The target is D-ribose pyranase, an enzyme that interconverts the pyranose and furanose forms of ribose. The site is a helical stretch, the short loop after it and the strand that follows, and the binder is a nanobody that meets it with all three CDR loops.

Target sequence: MLKTGILNPQILSLLSRVRHTNTIVIADRGFPFWSMIETIDISLIDDMPKVLDVLRAIREQSIFGKAWMAQEFLENNSQTIVDSFATAFERISLAHEPHEQFKKRVPHAIGLIRTGETIQYANIILESA

Starting nanobody: EVQLVESGGGLVQPGGSLRLSCAASGRTQLLLSMAWYRQAPGKGRELVAGITSMGYTNYADSVKGRFTISRDNAKNTLYLQMNSLRPEDTAVYYCVATFNYYPDLSDWENPEGAYWGQGTLVTVSS

Structure prediction before any mutation:
Amino acid sequence: MLKTGILNPQILSLLSRVRHTNTIVIADRGFPFWSMIETIDISLIDDMPKVLDVLRAIREQSIFGKAWMAQEFLENNSQTIVDSFATAFERISLAHEPHEQFKKRVPHAIGLIRTGETIQYANIILESA
Amino acid sequence: EVQLVESGGGLVQPGGSLRLSCAASGRTQLLLSMAWYRQAPGKGRELVAGITSMGYTNYADSVKGRFTISRDNAKNTLYLQMNSLRPEDTAVYYCVATFNYYPDLSDWENPEGAYWGQGTLVTVSS
């Protein structure tokens, strides 16, 4: 039994396959289903888990250099929410783009982790360093 | 939409100091990262310093230890304190702001979605 870090076996499997320039998605509760990629649905109920819970856990296991989020995240959420995400990225670069362009990146990801997140447009695409 | 207005440029002797300011207005919650670029005569624009809303700073090697970037999020104002000025610091200085989060120097190589001011001239000469 693992003592620390991520316990979920599907997430551990996904992270073990990540290589330079590969991407993964951390999705809010409402993000579309993408039949072409592995989806690891860990949503239990609203806000359990949150996107930032997953981001923090993954950052402890893997190195990411770049991230994308929808521009609509900035437009639909309070400054407090926006700042909490920026804080959680630390040294990970974050670009914002229209949600329709953001979604075009998703089929190229090697996996998607679905959360219970209720913050609008809180989906994150992470690129391995 | 964001508007950026620079001020504080002028003529200064070598070894002198200047403080540049940049006032941002409009949808300022989009300004996760701000920077100063400069363009010397006959050269392209180059990054001088960048800062994020969380306080991460980056400096070009040519200005490290002499220039200090800072921002006042409440006033939506970016500053550049320039000390120990040299003739090679002569340039038009541009304020830049983006809704992207750029914690590292390399992020500024292609600042997509950035807003630019009109610039303020700094001349360093005897």
């Amino acid at each position: 039994m693992l003592k620390t870090g991520i316990l979920n076996p599907q997430i551990l499997s996904l992270l073990s396959r990540v290589r330079h320039t590969n991407t993964i998605v951390i999705a809010d509760r409402g993000f579309p289903f993408w039949s072409m990629i592995e989806t690891i649905d860990i949503s239990l109920i609203d806000d359990m888990p949150k996107v930032l819970d997953v981001l923090r856990a993954i950052r402890e296991q893997s190195i990411f250099g770049k991230a994308w989020m929808a521009q609509e995240f900035l437009e639909n959420n309070s400054q407090t929410i926006v700042d909490s995400f920026a804080t959680a990225f630390e040294r990970i670069s974050l670009a914002h783009e229209p949600h329709e362009q953001f979604k075009k990146r998703v089929p190229h990801a090697i996996g998607l982790i679905r959360t219970g997140e209720t913050i609008q447009y809180a989906n994150i695409i992470l690129e391995s360093a | 939409e964001v508007q950026l207005v620079e001020s504080g440029g002028g003529l200064v002797q070598p070894g002198g100091s200047l403080r540049l300011s940049c006032a941002a207005s409009g949808r300022t919650q989009l300004l996760l990262s701000m920077a100063w670029y400069r363009q010397a005569p006959g050269k392209g624009r180059e990054l001088v310093a960048g800062i994020t809303s969380m306080g991460y700073t980056n400096y070009a090697d040519s200005v490290k230890g002499r220039f200090t970037i800072s921002r006042d999020n409440a006033k939506n104002t970016l500053y550049l304190q320039m000390n120990s000025l040299r003739p090679e610091d002569t340039a038009v200085y541009y304020c830049v702001a983006t809704f992207n989060y750029y914690p590292d120097l390399s992020d500024w190589e292609n600042p997509e979605g950035a807003y630019w001011g009109q610039g303020t001239l700094v001349t360093v000469s005897s």

Residues are numbered sequentially along each chain, without an antibody numbering scheme. On the target, the helical stretch presents Leu74, Val82, Asp83, Ala86, Thr87 and Phe89, the loop runs from Glu90 to Ile92, and the strand from Ser93 to His96. Each candidate makes one substitution in the parent, meaning the best nanobody design so far. All structures here are models, and the effects on binding are estimates that no experiment has tested.

## Candidate 1: Asp107 to Tyr

All told, the Asp107 to Tyr variant is predicted to bind the target far more weakly. In the parent, this CDR3 aspartate hydrogen-bonds to Ser93 on the target strand. With tyrosine, the nanobody cannot be placed reliably, perhaps because a bulky ring cannot stand in for a short polar contact. Asp107 stays.

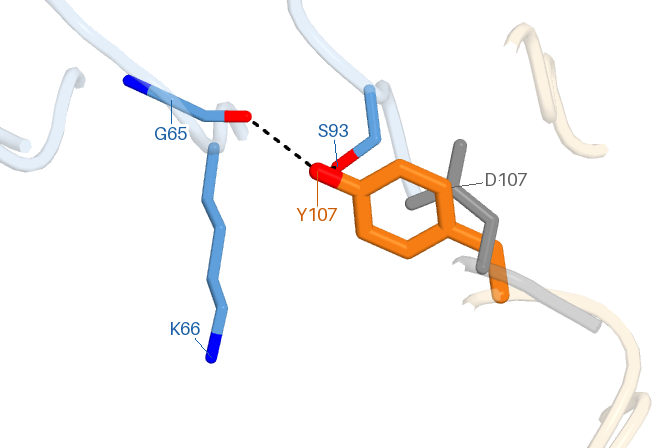
Asp107 to Tyr, with the old side chain in gray, the new one in orange, and target Gly65, Lys66 and Ser93 in blue. Here and below, any dashes link polar atoms that lie close in one sampled model; a bond that most other predictions lack is treated as absent in the text.

## Candidate 2: Pro103 to Tyr

Under Pro103 to Tyr, predicted affinity goes down sharply. The CDR3 proline rests against target Arg91, Ile92 and Ser93, and its backbone hydrogen-bonds to Arg91. The variant has no dependable binding pose, which suggests too little room for an aromatic ring where the target loop meets the strand. The parent is kept.

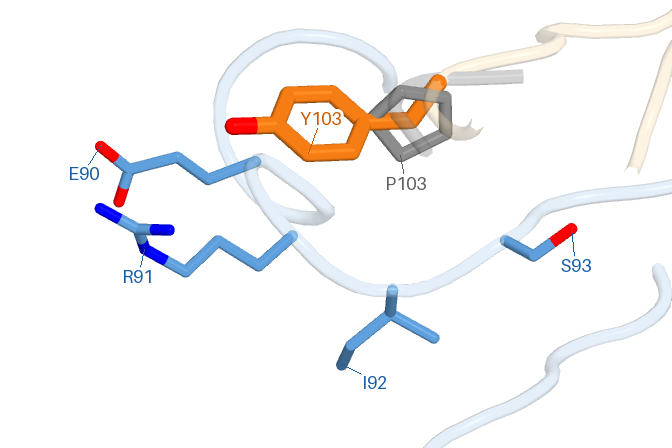
Pro103 to Tyr, beside target Glu90, Arg91, Ile92 and Ser93.

## Candidate 3: Asn100 to Ser

Introduce Asn100 to Ser and the result is a steep decline in modeled binding. Asn100, in CDR3, lies against target Ala95 and hydrogen-bonds to the backbone of target His96. Serine is also polar but may be too short to reach that backbone, though the variant's placement is too uncertain to confirm this. Asn100 stays.

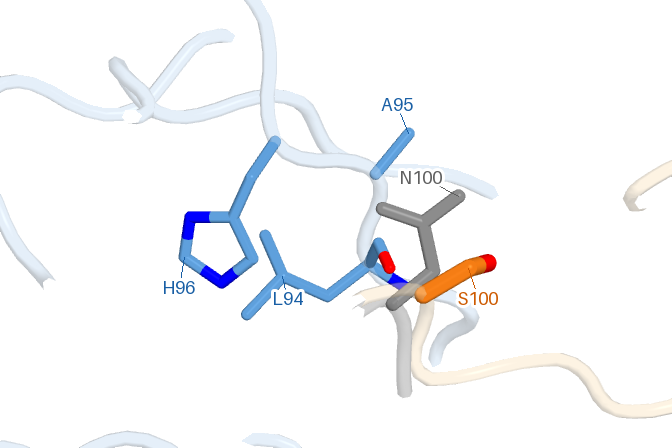
Asn100 to Ser, with the variant laid onto the parent's pose, near target Leu94, Ala95 and His96.

## Candidate 4: Leu30 to Trp

The Leu30 to Trp variant is expected to bind more strongly. Leucine at this CDR1 position touches only target Leu74, whereas tryptophan reaches both Leu74 and Val82. The broad indole probably covers more of the hydrophobic surface on the helical stretch. This candidate becomes the parent.

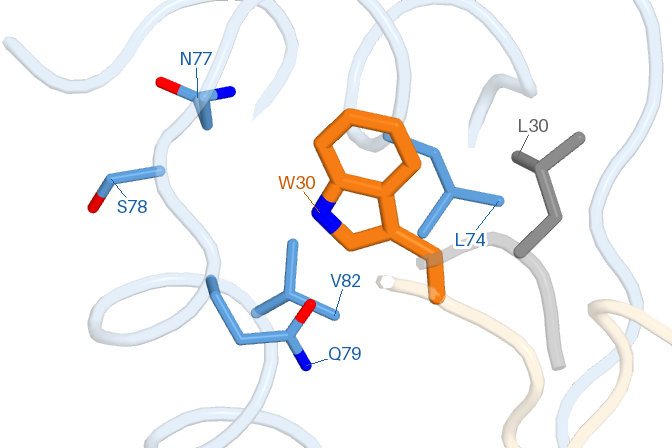
Leu30 to Trp, with target Leu74, Asn77, Ser78, Gln79 and Val82.

## Candidate 5: Pro103 to Thr

With Pro103 changed to Thr, computed affinity holds about steady. Threonine keeps the backbone hydrogen bond and packing with target Arg91, and adds hydrogen bonds to that residue's backbone and to target Ser93. It gives up proline's packing against Ile92 and Ser93. Elsewhere, nanobody Tyr101 loses contact with target Phe89, and nanobody Asp104 loses its salt bridge to Arg91. Gains and losses appear to cancel, and Pro103 is retained.

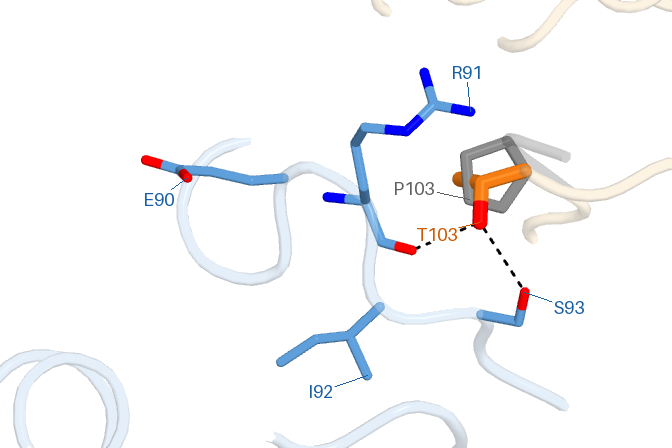
Pro103 to Thr, alongside target Glu90 through Ser93.

## Candidate 6: Asp107 to Lys

Change Asp107 to Lys and what you get is a decline in predicted binding. Lysine lies against target Ser93 without aspartate's hydrogen bond, and it also contacts target Lys66, bringing two positive charges together. Nanobody Pro103 and Asp104 lose their respective hydrogen bond and salt bridge to target Arg91. Repulsion and the missing Ser93 bond plausibly both contribute. The substitution is dropped.

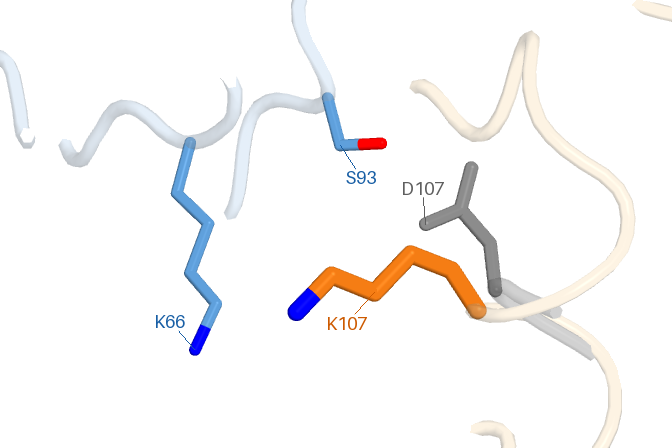
Asp107 to Lys, with target Lys66 and Ser93.

## Candidate 7: Asp104 to Gln

Overall, the Asp104 to Gln variant binds more strongly in the model. This CDR3 position exchanges a salt bridge with target Arg91 for a hydrogen bond to the same residue's backbone. A neutral amide costs less to remove from water than a carboxylate does, which may explain why giving up a charge pair pays here. Gln104 joins Trp30 in the parent.

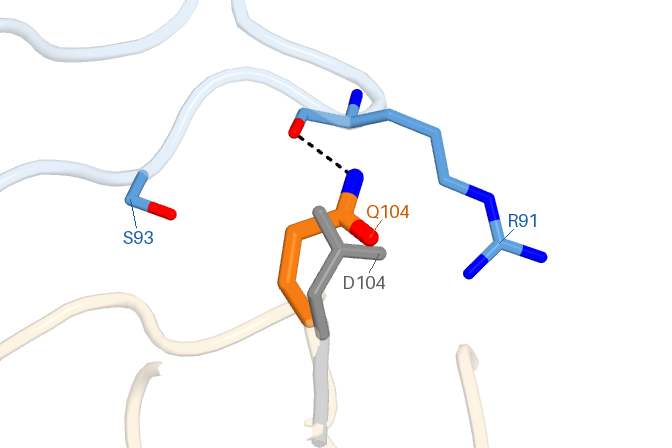
Asp104 to Gln, near target Arg91 and Ser93.

## Candidate 8: Asn100 to Phe

Under Asn100 to Phe, expected affinity goes down. The ring packs against target Ala95 and His96, and nanobody Phe99 picks up a contact with target Gln71, but the hydrogen bond to the His96 backbone is gone. The extra packing does not seem to repay that loss, and the parent stands.

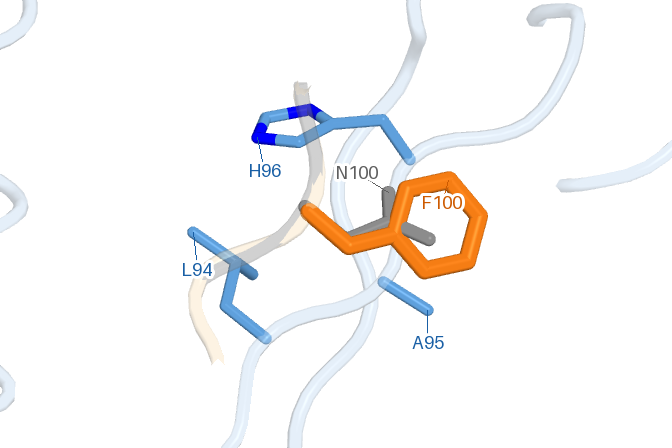
Asn100 to Phe, beside target Leu94, Ala95 and His96.

## Candidate 9: Leu32 to Tyr

Introducing Leu32 to Tyr brings a decline in computed binding. In the parent, this CDR1 leucine sits against target Val82. Tyrosine keeps that contact, extends to target Leu74, Ala86 and His96, and hydrogen-bonds to the Val82 backbone. These richer contacts do not explain the result. Leu32 stays.

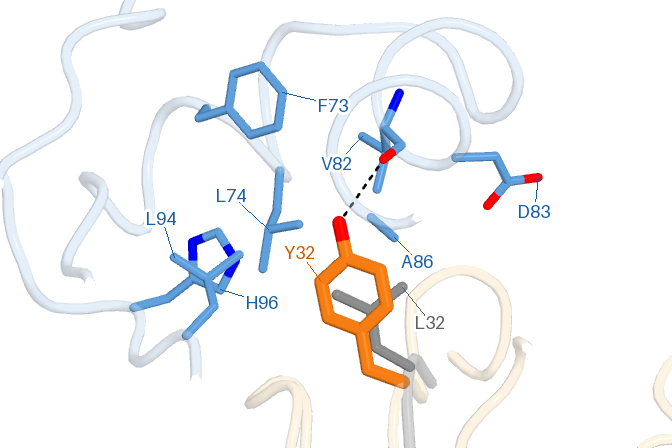
Leu32 to Tyr, among target residues including Leu74, Val82, Ala86 and His96.

## Candidate 10: Pro103 to Glu

The Pro103 to Glu variant is predicted to bind much more weakly. Proline's fit against target Arg91, Ile92 and Ser93 gives way to a complex too uncertain to interpret. Although Arg91 offers an opposite charge nearby, a long, charged side chain may be hard to accommodate at such close quarters. The parent is unchanged.

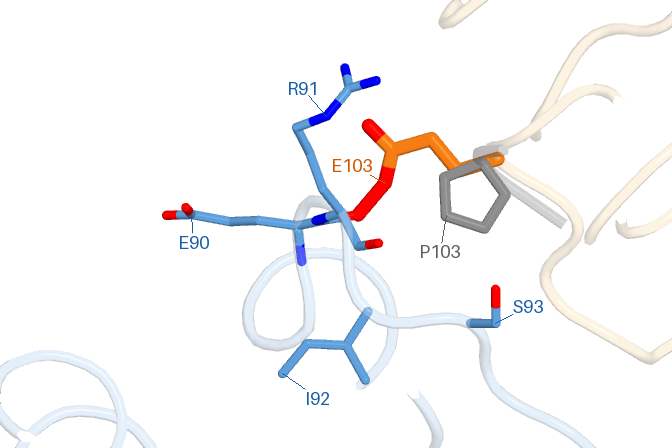
Pro103 to Glu, with target Glu90, Arg91, Ile92 and Ser93.

## Candidate 11: Asn100 to Leu

Under Asn100 to Leu, modeled affinity falls a long way, and no trustworthy pose emerges. Leucine is close to asparagine in size, but its side chain cannot hydrogen-bond to the backbone of target His96. Together with the serine and phenylalanine results, this suggests that the position needs both polarity and sufficient reach. Asn100 is kept.

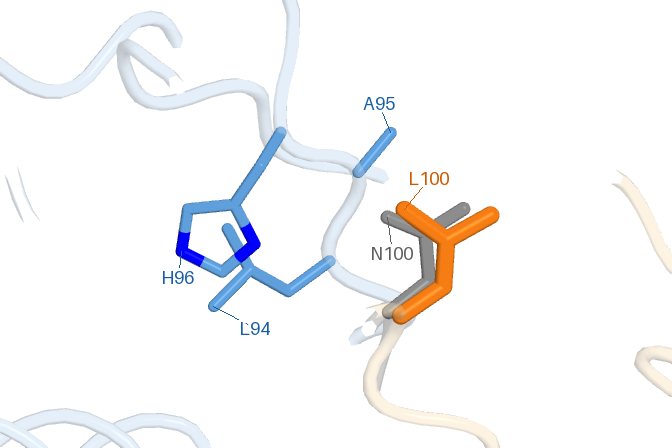
Asn100 to Leu, next to target Leu94, Ala95 and His96.

## Candidate 12: Tyr56 to Gln

Change Tyr56 to Gln and predicted binding declines. The CDR2 tyrosine lies against Glu90 and Arg91 in the target loop. Glutamine replaces that packing with a hydrogen bond to the Glu90 backbone, while nanobody Met54 loses touch with target Thr87. A flat ring probably suits this spot because even charged residues offer nonpolar carbon to pack against. Tyr56 stays.

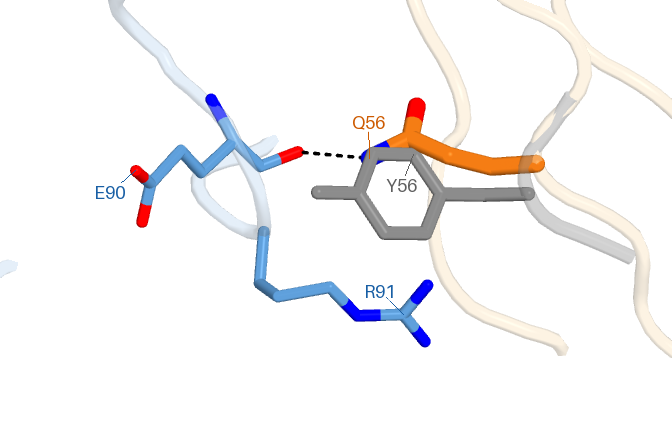
Tyr56 to Gln, with target Glu90 and Arg91.

## Candidate 13: Leu32 to Thr

All told, the Leu32 to Thr variant is expected to bind more weakly. Where leucine packs against target Val82, the shorter, more polar threonine only grazes it. Reduced hydrophobic contact is the likely cost, and the parent keeps leucine.

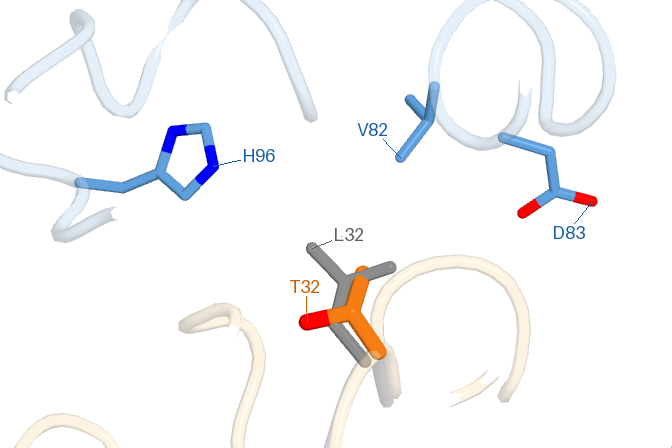
Leu32 to Thr, near target Val82, Asp83 and His96.

## Candidate 14: Ser53 to Asp

With Ser53 changed to Asp, computed affinity drops steeply. This CDR2 serine makes only glancing contact with target Asp83, yet the variant finds no convincing position on the target. Repulsion between neighboring carboxylates is a reasonable inference, so even a marginal contact may restrict the choice of side chain. Ser53 remains.

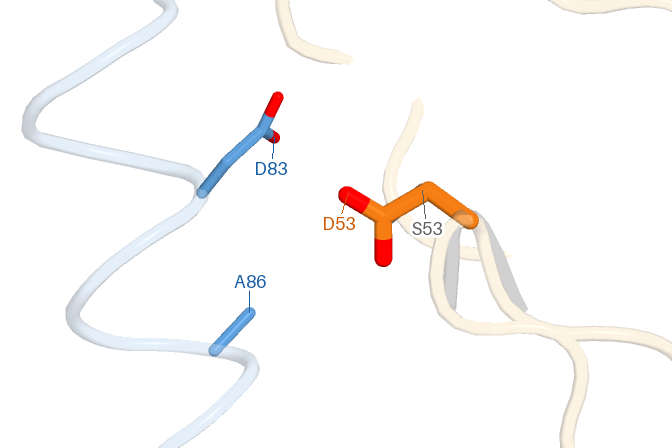
Ser53 to Asp, beside target Asp83 and Ala86.

## Candidate 15: Tyr56 to Asn

Introduce Tyr56 to Asn and what you get is a large decline in modeled binding. Asparagine loses the ring's packing against target Glu90 and Arg91 and makes no lasting contact of its own. Nanobody Met54 also loses target Ala86 and Thr87, and nanobody Tyr101 no longer packs against Glu90. The shorter amide seemingly cannot reach the loop as glutamine can. The substitution is set aside.

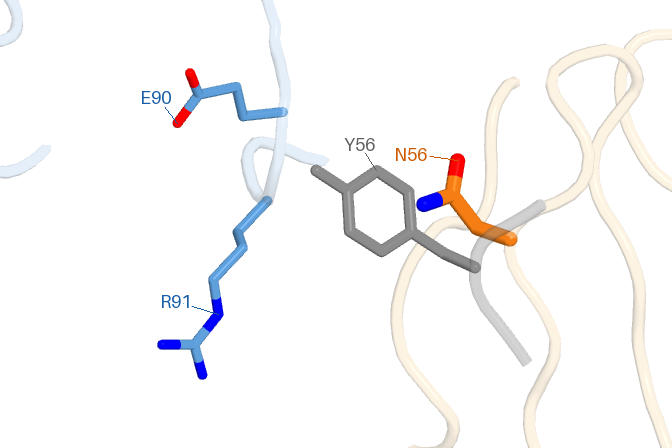
Tyr56 to Asn, shown with target Glu90 and Arg91.

## Candidate 16: Phe99 to Asn

The Phe99 to Asn variant is predicted to bind far more weakly. In the parent, this CDR3 ring packs against target Leu74 and His96, spanning the helical stretch and the strand. A small polar side chain presumably cannot fill that space, although the variant's pose is too doubtful to show it. Phe99 stays.

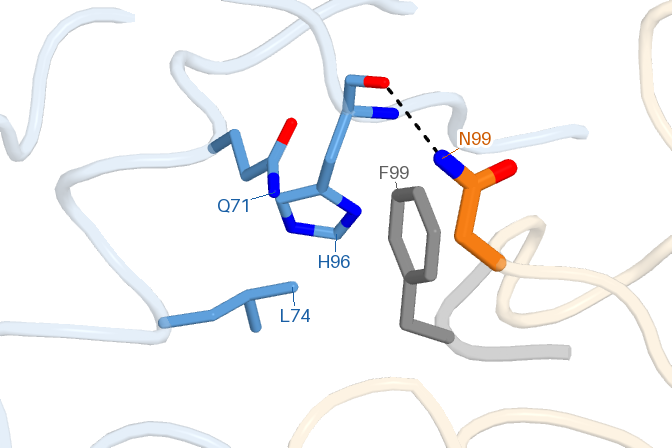
Phe99 to Asn, with target Gln71, Leu74 and His96.

## Candidate 17: Met54 to Thr

Under Met54 to Thr, predicted affinity goes up. Methionine at this CDR2 position touches target Asp83, Ala86 and Thr87, while threonine touches only Ala86, so contacts alone do not account for the gain. One possibility is that a compact side chain gives up less freedom on binding than flexible methionine does. Thr54 is carried into the parent.

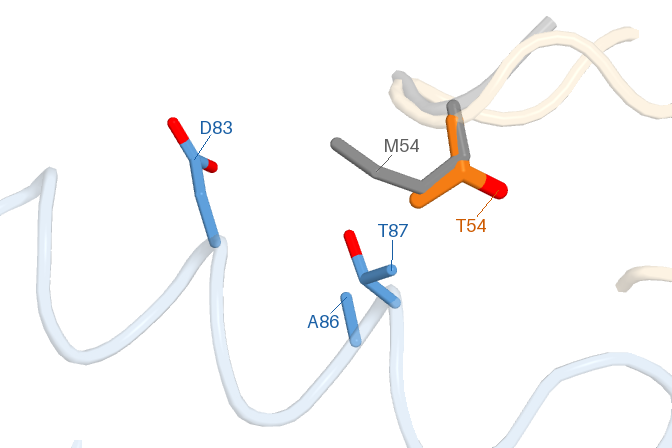
Met54 to Thr, alongside target Asp83, Ala86 and Thr87.

## Candidate 18: Pro103 to Tyr

Introduce Pro103 to Tyr into the current parent and the result is a severe decline in computed binding. As in candidate 2, replacing the proline that fits against target Arg91, Ile92 and Ser93 leaves no reliable pose. The intervening substitutions apparently make no room for the ring, and Pro103 is retained.

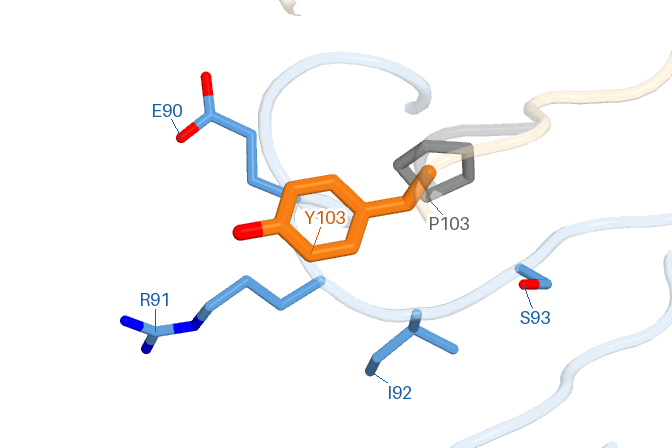
Pro103 to Tyr, near target Glu90 through Ser93.

## The resulting design

The best design is candidate 17, which combines Leu30 to Trp, Met54 to Thr and Asp104 to Gln. It is predicted to bind far more strongly than the starting nanobody, and its interface is modeled with confidence.

Final sequence: EVQLVESGGGLVQPGGSLRLSCAASGRTQWLLSMAWYRQAPGKGRELVAGITSTGYTNYADSVKGRFTISRDNAKNTLYLQMNSLRPEDTAVYYCVATFNYYPQLSDWENPEGAYWGQGTLVTVSS

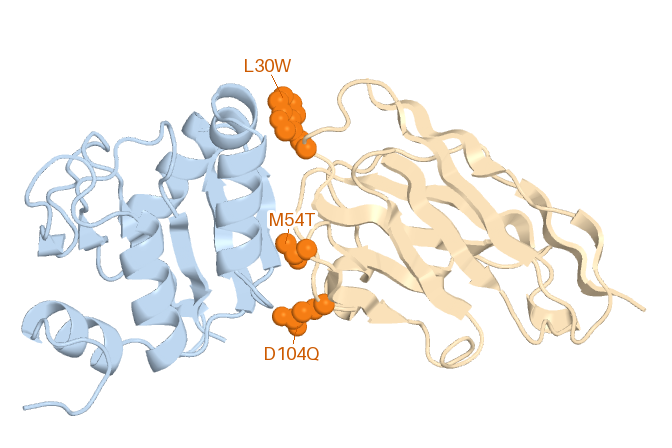
The whole final complex, with the target in pale blue, the nanobody in pale orange and the side chains that differ from the start as orange spheres.

## What the target wants

Along the target's loop and strand, the predictions favor a CDR3 that combines close fit with hydrogen bonds, many of them to the target backbone. The nanobody's Asn100 bonds to target His96, its Gln104 to Arg91 and its Asp107 to Ser93, with the neutral amide preferred over aspartate at 104. Position 103 calls for a compact residue, proline or threonine. Nanobody Tyr101 packs against target Ala86, Phe89, Glu90 and Leu94 and bonds to the backbones of the last two. It looks central, although no candidate tests it.

On the helical stretch, the predictions favor aromatic residues at nanobody positions 30 and 99, both against target Leu74. In the final model, Trp30 also bonds to the Leu74 backbone and touches target Glu75 rather than Val82, while the backbone of nanobody Gln29 bonds to target Gln79. Elsewhere in the nanobody, leucine does better than tyrosine or threonine at 32, threonine is preferred to methionine at 54, facing target Ala86, and tyrosine is preferred to either amide at 56, over the target loop.

The models argue against placing a positive charge near target Lys66 or a negative one near target Asp83. They also disfavor bulky or long side chains at nanobody positions 103 and 107, and loss of the amide at 100. Added contacts alone are a poor guide to predicted binding at this site, where the size and polarity of each side chain appear to matter more.